# Fitting a minibinder to a polymerase beta nucleotidyltransferase domain

A surface that mixes exposed aromatic rings with charged side chains poses a double problem: a binder must cover the nonpolar patches while leaving nearby polar groups either a partner or access to water. A largely helical site on a polymerase beta nucleotidyltransferase domain-containing protein from Myxococcota is such a surface.

Target sequence: MAHPDLLQRLRQTLAGRADVRVAVLFGSEARGTARPDSDVDVAVDAPGVDLLDLRAQLSCALDREVDVVALEEASIPLHEALIHDGVVVHEGYPGAGALWRSRTLAMLETDRPWYARMRDAWLTRVKEKGFARG

Starting minibinder, 85 residues: MSRRRRRRYSVSELIDYILKDSGLTNRRARFMLQFVAEPASDIEVTADELLRELSELLKKFIPPDAEEVREIIAEAAERFVEERA

In silico complex, binder last:
């Protein structure tokens, strides 16, 4: 369970950023297992936003190390973690968080079984042959 | 074969370049590249070796788009090698 003060500070810092469509806190802070020196992990849907600048803004506002990742670049395991533990801390428009969650769940319903088959096939091949041996 | 074809690179640096600079948009292809890079990040390969391995995965798991995706990846891998010549 994320710390209430952290959530409030994230929401205040991001308030009014319509260019950030959604921001989701994840990682140890979202699970409630963070130590004081843990990184703060935030995933965003923010096309056109310089994510290094956003990282710097958030890190300064929180006086913490903040890692920012693009939702469009998230792996399947990260999407799973975001759905399981993620806390929406910003919506650039009403309902953005619900839309993000709905779209991600739909994608996972389709792609999770495929990803498992692809992963297992690749790991079996690498175990037997080594990767790309010529 | 040219010396450029025989140069070896880490799987992670090749795949990071492809993910960043190829223009590849196919969602499943991108998930595949992200997975392949993770357990194999320190393995060194030629560009041709990587393409061969990825081609087998693409044909098996993304068959409608496999050739198009392969060409995008191959062109990016070629640029990667040329930039480091």
């Amino acid at each position: 369970m994320a710390h209430p003060d952290l959530l409030q500070r994230l929401r205040q810092t991001l308030a009014g950023r319509a260019d950030v469509r959604v921001a989701v806190l994840f990682g140890s802070e979202a699970r409630g297992t963070a130590r004081p020196d843990s990184d703060v992990d935030v995933a965003v849907d923010a096309p056109g936003v310089d994510l290094l600048d956003l990282r710097a803004q958030l890190s300064c506002a929180l006086d913490r190390e903040v890692d920012v990742v693009a939702l469009e670049e998230a792996s399947i395991p990260l999407h799973e973690a975001l759905i399981h533990d993620g806390v929406v801390v910003h919506e650039g428009y009403p309902g953005a968080g619900a839309l993000w969650r709905s779209r991600t769940l739909a994608m996972l319903e389709t792609d999770r079984p495929w990803y498992a088959r692809m992963r297992d096939a690749w790991l079996t091949r690498v175990k037997e042959k080594g990767f790309a041996r010529g | 074969m040219s010396r450029r074809r025989r140069r070896r690179y880490s799987v992670s640096e090749l795949i990071d370049y492809i993910l960043k600079d190829s223009g590849l948009t196919n969602r499943r292809a991108r998930f595949m590249l992200q997975f392949v890079a993770e357990p194999a990040s320190d393995i060194e390969v030629t560009a041709d070796e990587l393409l061969r391995e990825l081609s087998e995965l693409l044909k098996k798991f993304i068959p409608p788009d496999a050739e198009e995706v392969r060409e995008i990846i191959a062109e990016a891998a070629e640029r990667f090698v040329e930039e480091r010549a």

All structures and binding outcomes here are computed, and none is measured. Each variant is built from, and compared with, the best design so far, called the incumbent.

## 1. I43R

With I43R, predicted association with the target seems to hold, and the starting design remains the incumbent. The binder's loop residue Ile43 rests on target Phe131, whereas arginine finds no steady partner. Binder Val11, Val36 and Val45 also leave that ring, but a new salt bridge from binder Glu56 to target Arg125 may compensate.

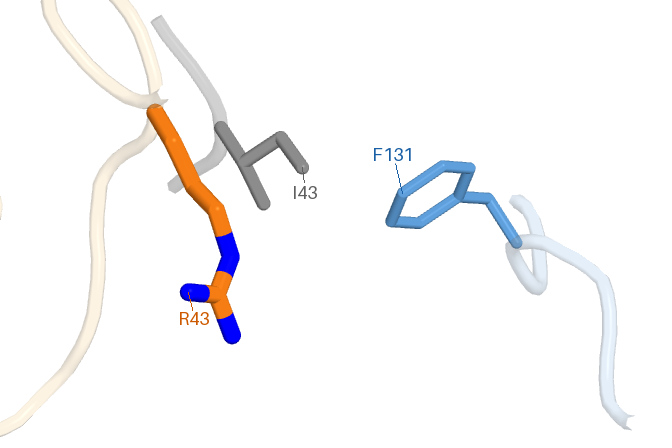
I43R beside target Phe131, with the old side chain gray, the new one orange and the target blue. Here and below, any dashes link polar atoms that lie close in one sampled model; the text counts only contacts that most of the models share.

## 2. R28K

The R28K variant is predicted to bind far more loosely and is set aside. Arg28, in binder helix 3, hydrogen-bonds to the backbone of target Thr110, forms a salt bridge with Asp111 and lies against Trp114. Lysine keeps only the tryptophan contact, suggesting that positive charge alone cannot replace arginine's branched guanidinium group.

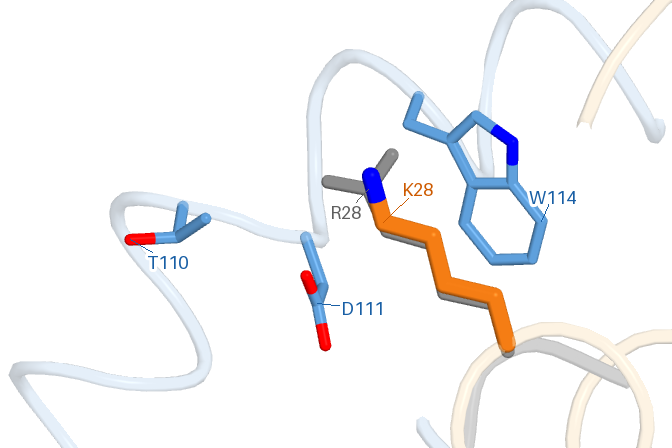
R28K with target Thr110, Asp111 and Trp114.

## 3. L57Q

The L57Q variant is modelled as a better binder and becomes the incumbent. Like leucine, glutamine at this helix 4 position touches target Trp122. Binder Met32 and Glu53 now meet that ring too, which may explain the gain. Binder Glu56 also pairs with target Arg125, although that bridge appears in both earlier variants without a net benefit.

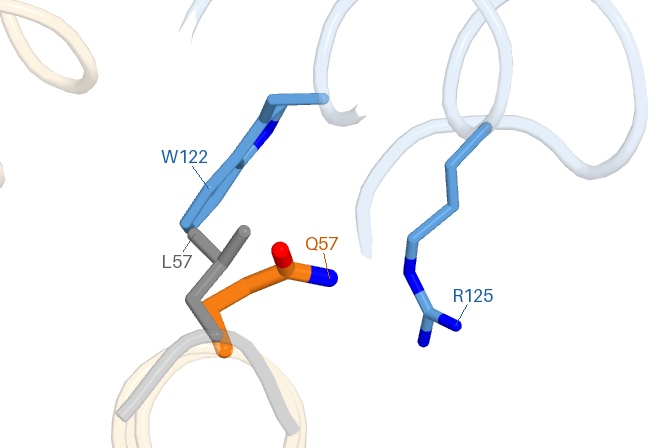
L57Q with target Trp122 and Arg125.

## 4. F35Y/I43Y/F61Y

In the calculation, F35Y/I43Y/F61Y appears to compromise binding severely and is dropped. Binder Tyr35 keeps phenylalanine's target neighbours: Tyr115, Met118, Arg119, Trp122 and Leu123. Binder Tyr43 extends to target Val126 and Gly130, while Tyr61 loses target Ala121 and Met32 loses target Trp122. Burying a hydroxyl at position 35 may be costly, but no replacement is tested alone.

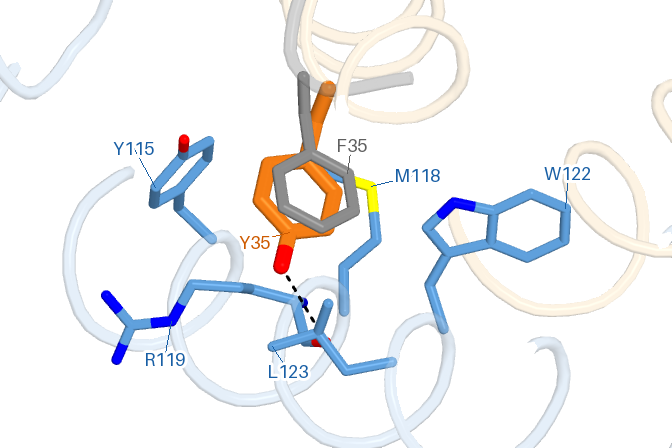
F35Y among target Tyr115, Met118, Arg119, Trp122 and Leu123.

## 5. Q34Y/L50Y/F61I

Q34Y/L50Y/F61I is predicted to weaken binding greatly, so the incumbent stays. In the incumbent, Gln34 hydrogen-bonds to the backbone of target Glu73, Leu50 meets target Phe131, and Phe61 covers target Trp114, Met118 and Ala121. The variant cannot be placed reliably on the target, so its contacts offer no explanation.

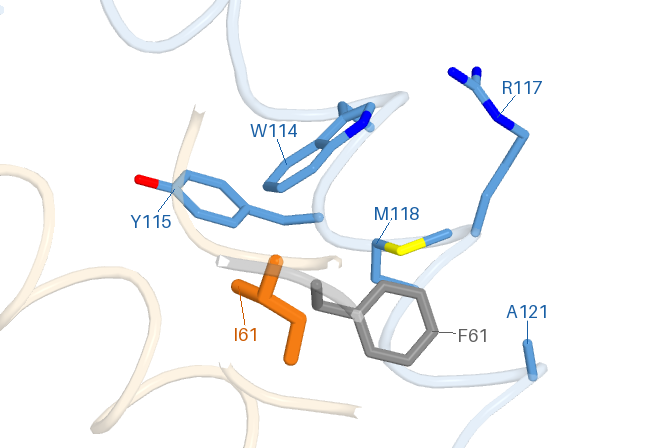
F61I near target Trp114, Met118 and Ala121.

## 6. R28V/R30K/V36W

The model estimates that R28V/R30K/V36W sharply diminishes binding, and it is discarded. No dependable complex emerges. Valine cannot reproduce the polar bonds of binder Arg28, lysine may alter the salt bridge from position 30 to target Glu73, and tryptophan may crowd target Trp122 and Phe131. Any of these could contribute.

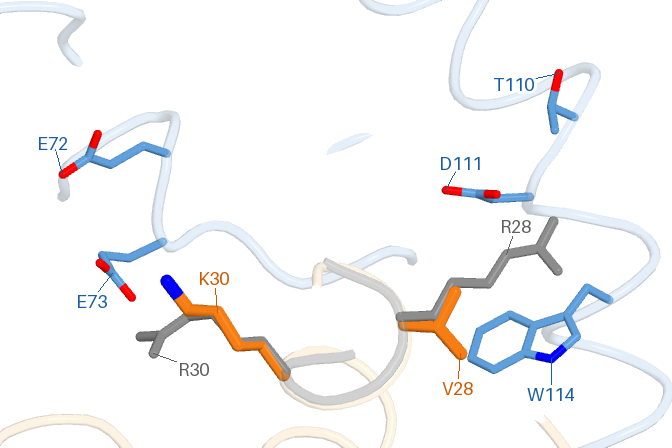
R28V/R30K laid onto the incumbent's pose, near target Glu73, Thr110, Asp111 and Trp114.

## 7. F35Y/I43T/Q57Y

With F35Y/I43T/Q57Y, predicted association deteriorates greatly, and the incumbent stands. Binder Tyr35 and Thr43 retain their predecessors' partners, and Tyr57 even adds a hydrogen bond to the backbone of target Ala121. As in variant 4, however, binder Met32 leaves target Trp122. The shared F35Y is a plausible but unproven cause.

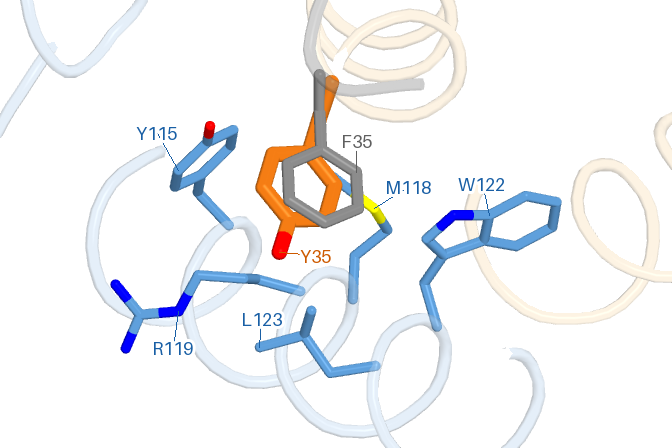
F35Y with target Tyr115, Met118, Arg119, Trp122 and Leu123.

## 8. F31Y/E53A/F61L

The F31Y/E53A/F61L variant is predicted to bind more tightly and becomes the incumbent, with L57Q retained. Tyr31 in binder helix 3 keeps target Ser75 and Ile76 but trades His79, Met107, Asp111 and Trp114 for Tyr115. In binder helix 4, Ala53 stays on target Trp122 without glutamate's bridge to Arg125, and Leu61 still covers target Trp114 and Met118.

Binder Glu56 gains a salt bridge with target Lys129, and Gln57 reaches target Arg125. The smaller side chains may let helix 4 settle more comfortably, but the credit belongs to the whole set.

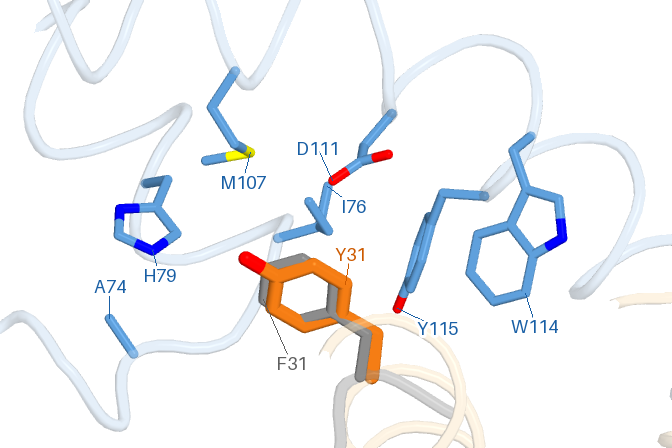
F31Y near target Ile76, His79, Met107, Trp114 and Tyr115.

## 9. R28I/F35Y/I43L

The R28I/F35Y/I43L variant is modelled as a far worse binder and is not kept. Binder Ile28 touches target Trp114 but lacks arginine's polar bonds, Tyr35 loses target Leu123, and Leu43 remains on target Phe131. The binder shifts, drawing its Met32 away from target Met118 and Trp122. New hydrogen bonds in this position apparently do not repay the losses.

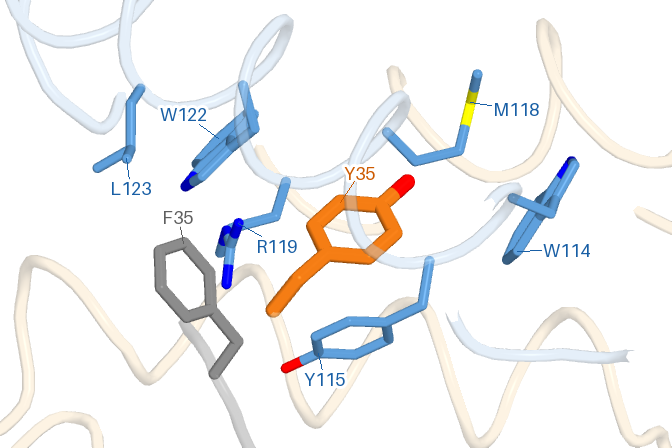
F35Y near target Tyr115, Met118, Trp122 and Leu123.

## 10. R27Y

In the calculation, R27Y appears to compromise binding severely, so arginine stays. Arg27 in binder helix 3 forms a salt bridge with target Asp111, and with tyrosine there the binder has no trustworthy placement. Loss of the charge pair is a likely reason, though a poorly accommodated ring could also matter.

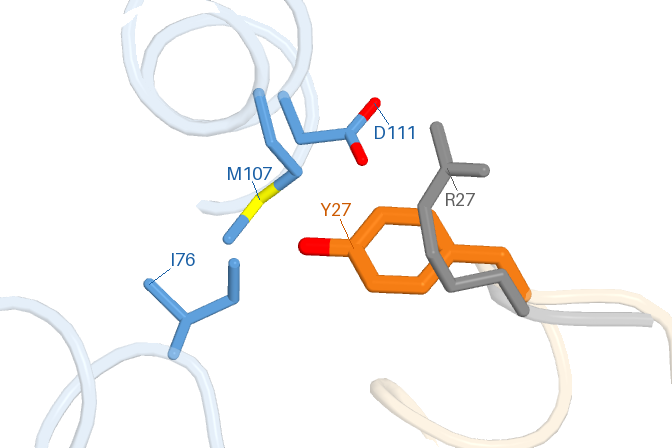
R27Y laid onto the incumbent's pose, near target Ile76, Met107 and Asp111.

## 11. R28H

R28H is predicted to weaken binding greatly and is rejected. Histidine retains target Trp114 but loses Thr110 and Asp111, just as lysine and isoleucine do. The binder also moves, breaking the hydrogen bond from its Gln34 to target Glu73. Arginine's reach and hydrogen-bonding geometry seem to hold helix 3 in register.

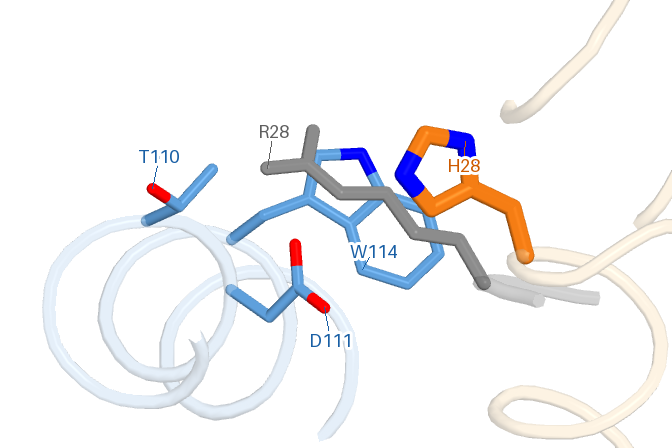
R28H with target Thr110, Asp111 and Trp114.

## 12. M32W/V36W/E49Y

The model estimates that M32W/V36W/E49Y sharply diminishes binding, leaving the incumbent in place. Before replacement, binder Met32 and Val36 fit against target Trp122, and Glu49 touches target Ala132. Large rings may overfill these spaces, but the variant's geometry is too uncertain to tell.

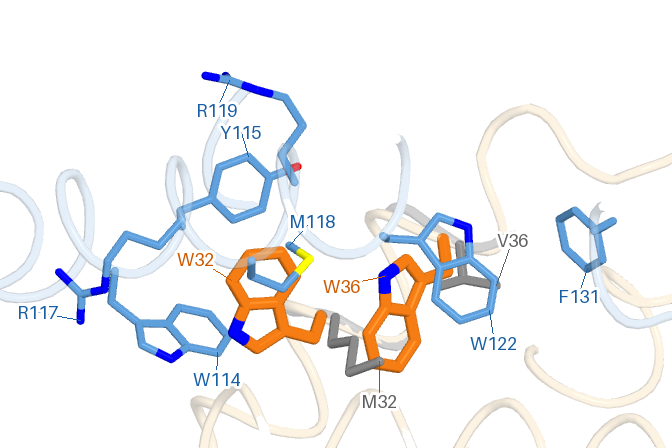
M32W/V36W laid onto the incumbent's pose, near target Met118, Trp122 and Phe131.

## 13. Q34N/V36F/V45M

With Q34N/V36F/V45M, predicted association deteriorates greatly, and the variant is dropped. It shortens the binder's link to target Glu73 and enlarges both valines beside target Phe131. No reliable arrangement results, as with the other variants bearing a ring at position 36, although each carries further replacements.

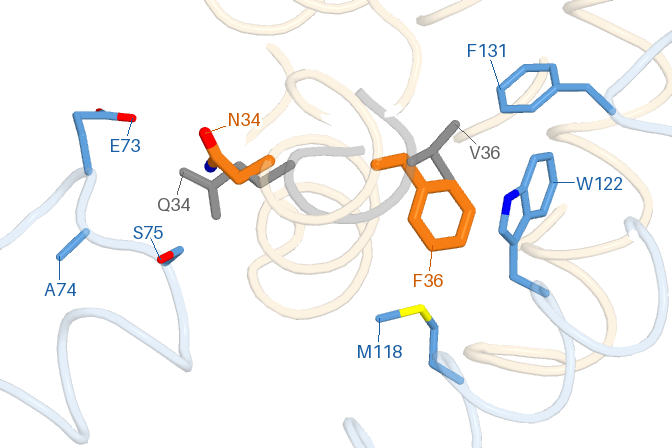
Q34N/V36F laid onto the incumbent's pose, near target Glu73, Ser75, Trp122 and Phe131.

## 14. Q34N

The Q34N variant is predicted to bind more loosely, so glutamine remains. Binder Gln34 hydrogen-bonds to the backbone of target Glu73 and rests on Ser75. Asparagine, a methylene shorter, only grazes Glu73, suggesting that reach matters. The milder loss implies that the valine replacements add to the penalty in variant 13.

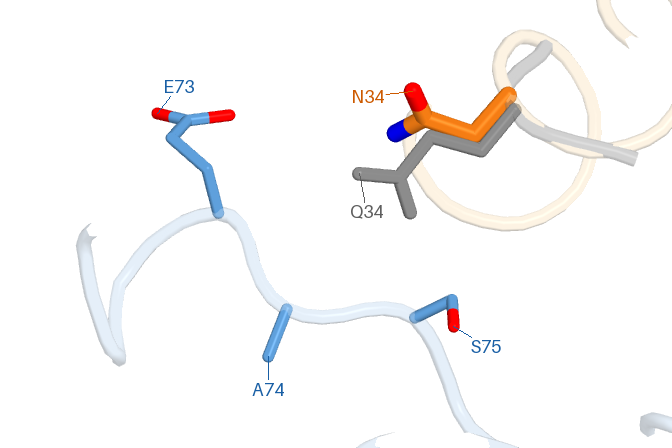
Q34N with target Glu73, Ala74 and Ser75.

## 15. R30V/M32Q/F35N

The R30V/M32Q/F35N variant is modelled as a far worse binder and is discarded. It removes the charge that pairs with target Glu73 and puts amides where binder Met32 and Phe35 cover target Met118 and Trp122. Amides are costly to strip of water, but without a credible complex the cause remains open.

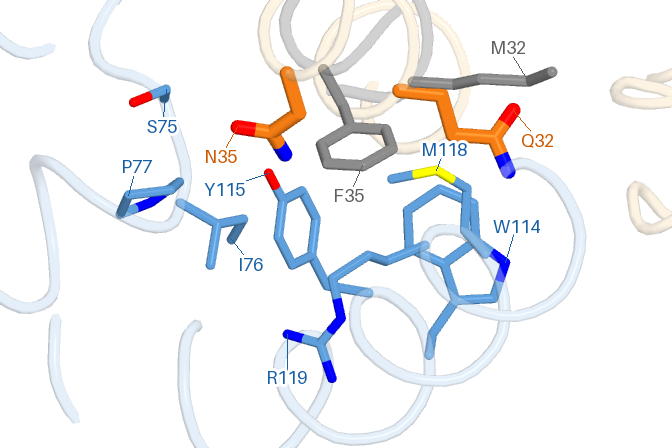
M32Q/F35N laid onto the incumbent's pose, near target Trp114, Tyr115, Met118 and Arg119.

## 16. A40P/A53I/I62V

In the calculation, A40P/A53I/I62V appears to compromise binding severely and is not adopted. In the incumbent, Ala53 meets target Trp122, while loop residues Ala40 and Ile62 respectively touch target Phe131 and brush Trp114. Proline could strain its loop and isoleucine could crowd Trp122, but the variant's placement is unresolved.

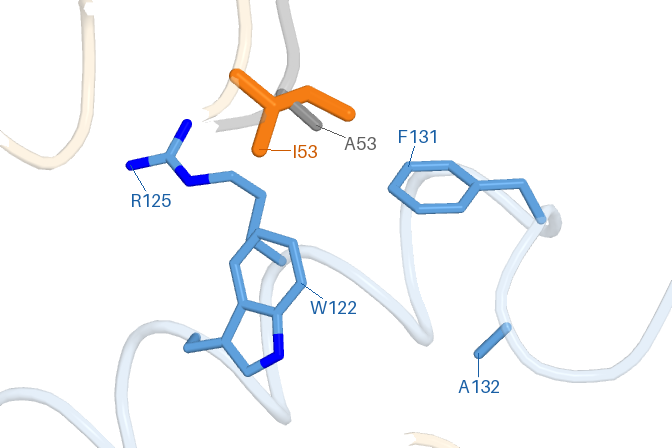
A53I near target Trp122, Arg125, Phe131 and Ala132.

## What the target wants

The best design carries F31Y/E53A/L57Q/F61L. It is predicted to bind better than the start, through a confidently modelled interface.

Final sequence: MSRRRRRRYSVSELIDYILKDSGLTNRRARYMLQFVAEPASDIEVTADELLRALSEQLKKLIPPDAEEVREIIAEAAERFVEERA

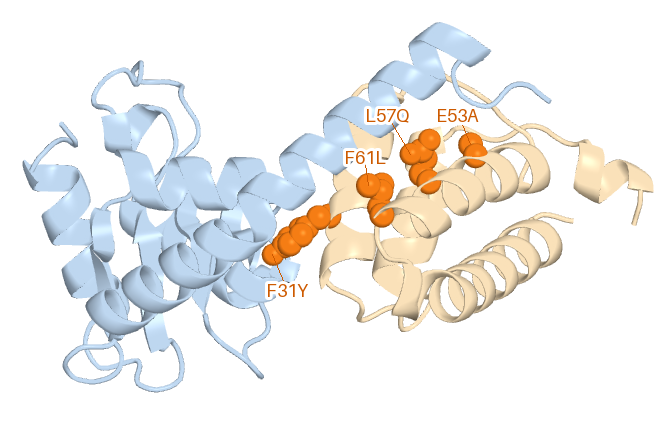
The final complex, with the target pale blue, the binder pale orange and the side chains of F31Y/E53A/L57Q/F61L as orange spheres.

The predictions favor long polar side chains on binder helix 3: arginines at 27 and 28 for target Asp111, and glutamine at 34 for the backbone of target Glu73. Single replacements support each, and even the conservative R28K and Q34N are best avoided.

They also favor a nonpolar centre, with binder Met32, Phe35 and Val36 covering the patch formed by target Met118, Trp122 and Phe131, and Arg30 pairing with target Glu73 at the rim. Added polarity at 35 and rings at 36 are suspect, although that evidence comes only from combined replacements.

The modelled room for improvement lies mainly in binder helix 4. Glutamine is favored at 57, beside target Trp122, and the smaller Ala53 and Leu61 are favored as a set with Tyr31. Binder loop position 43 appears more permissive, accepting arginine with little predicted change.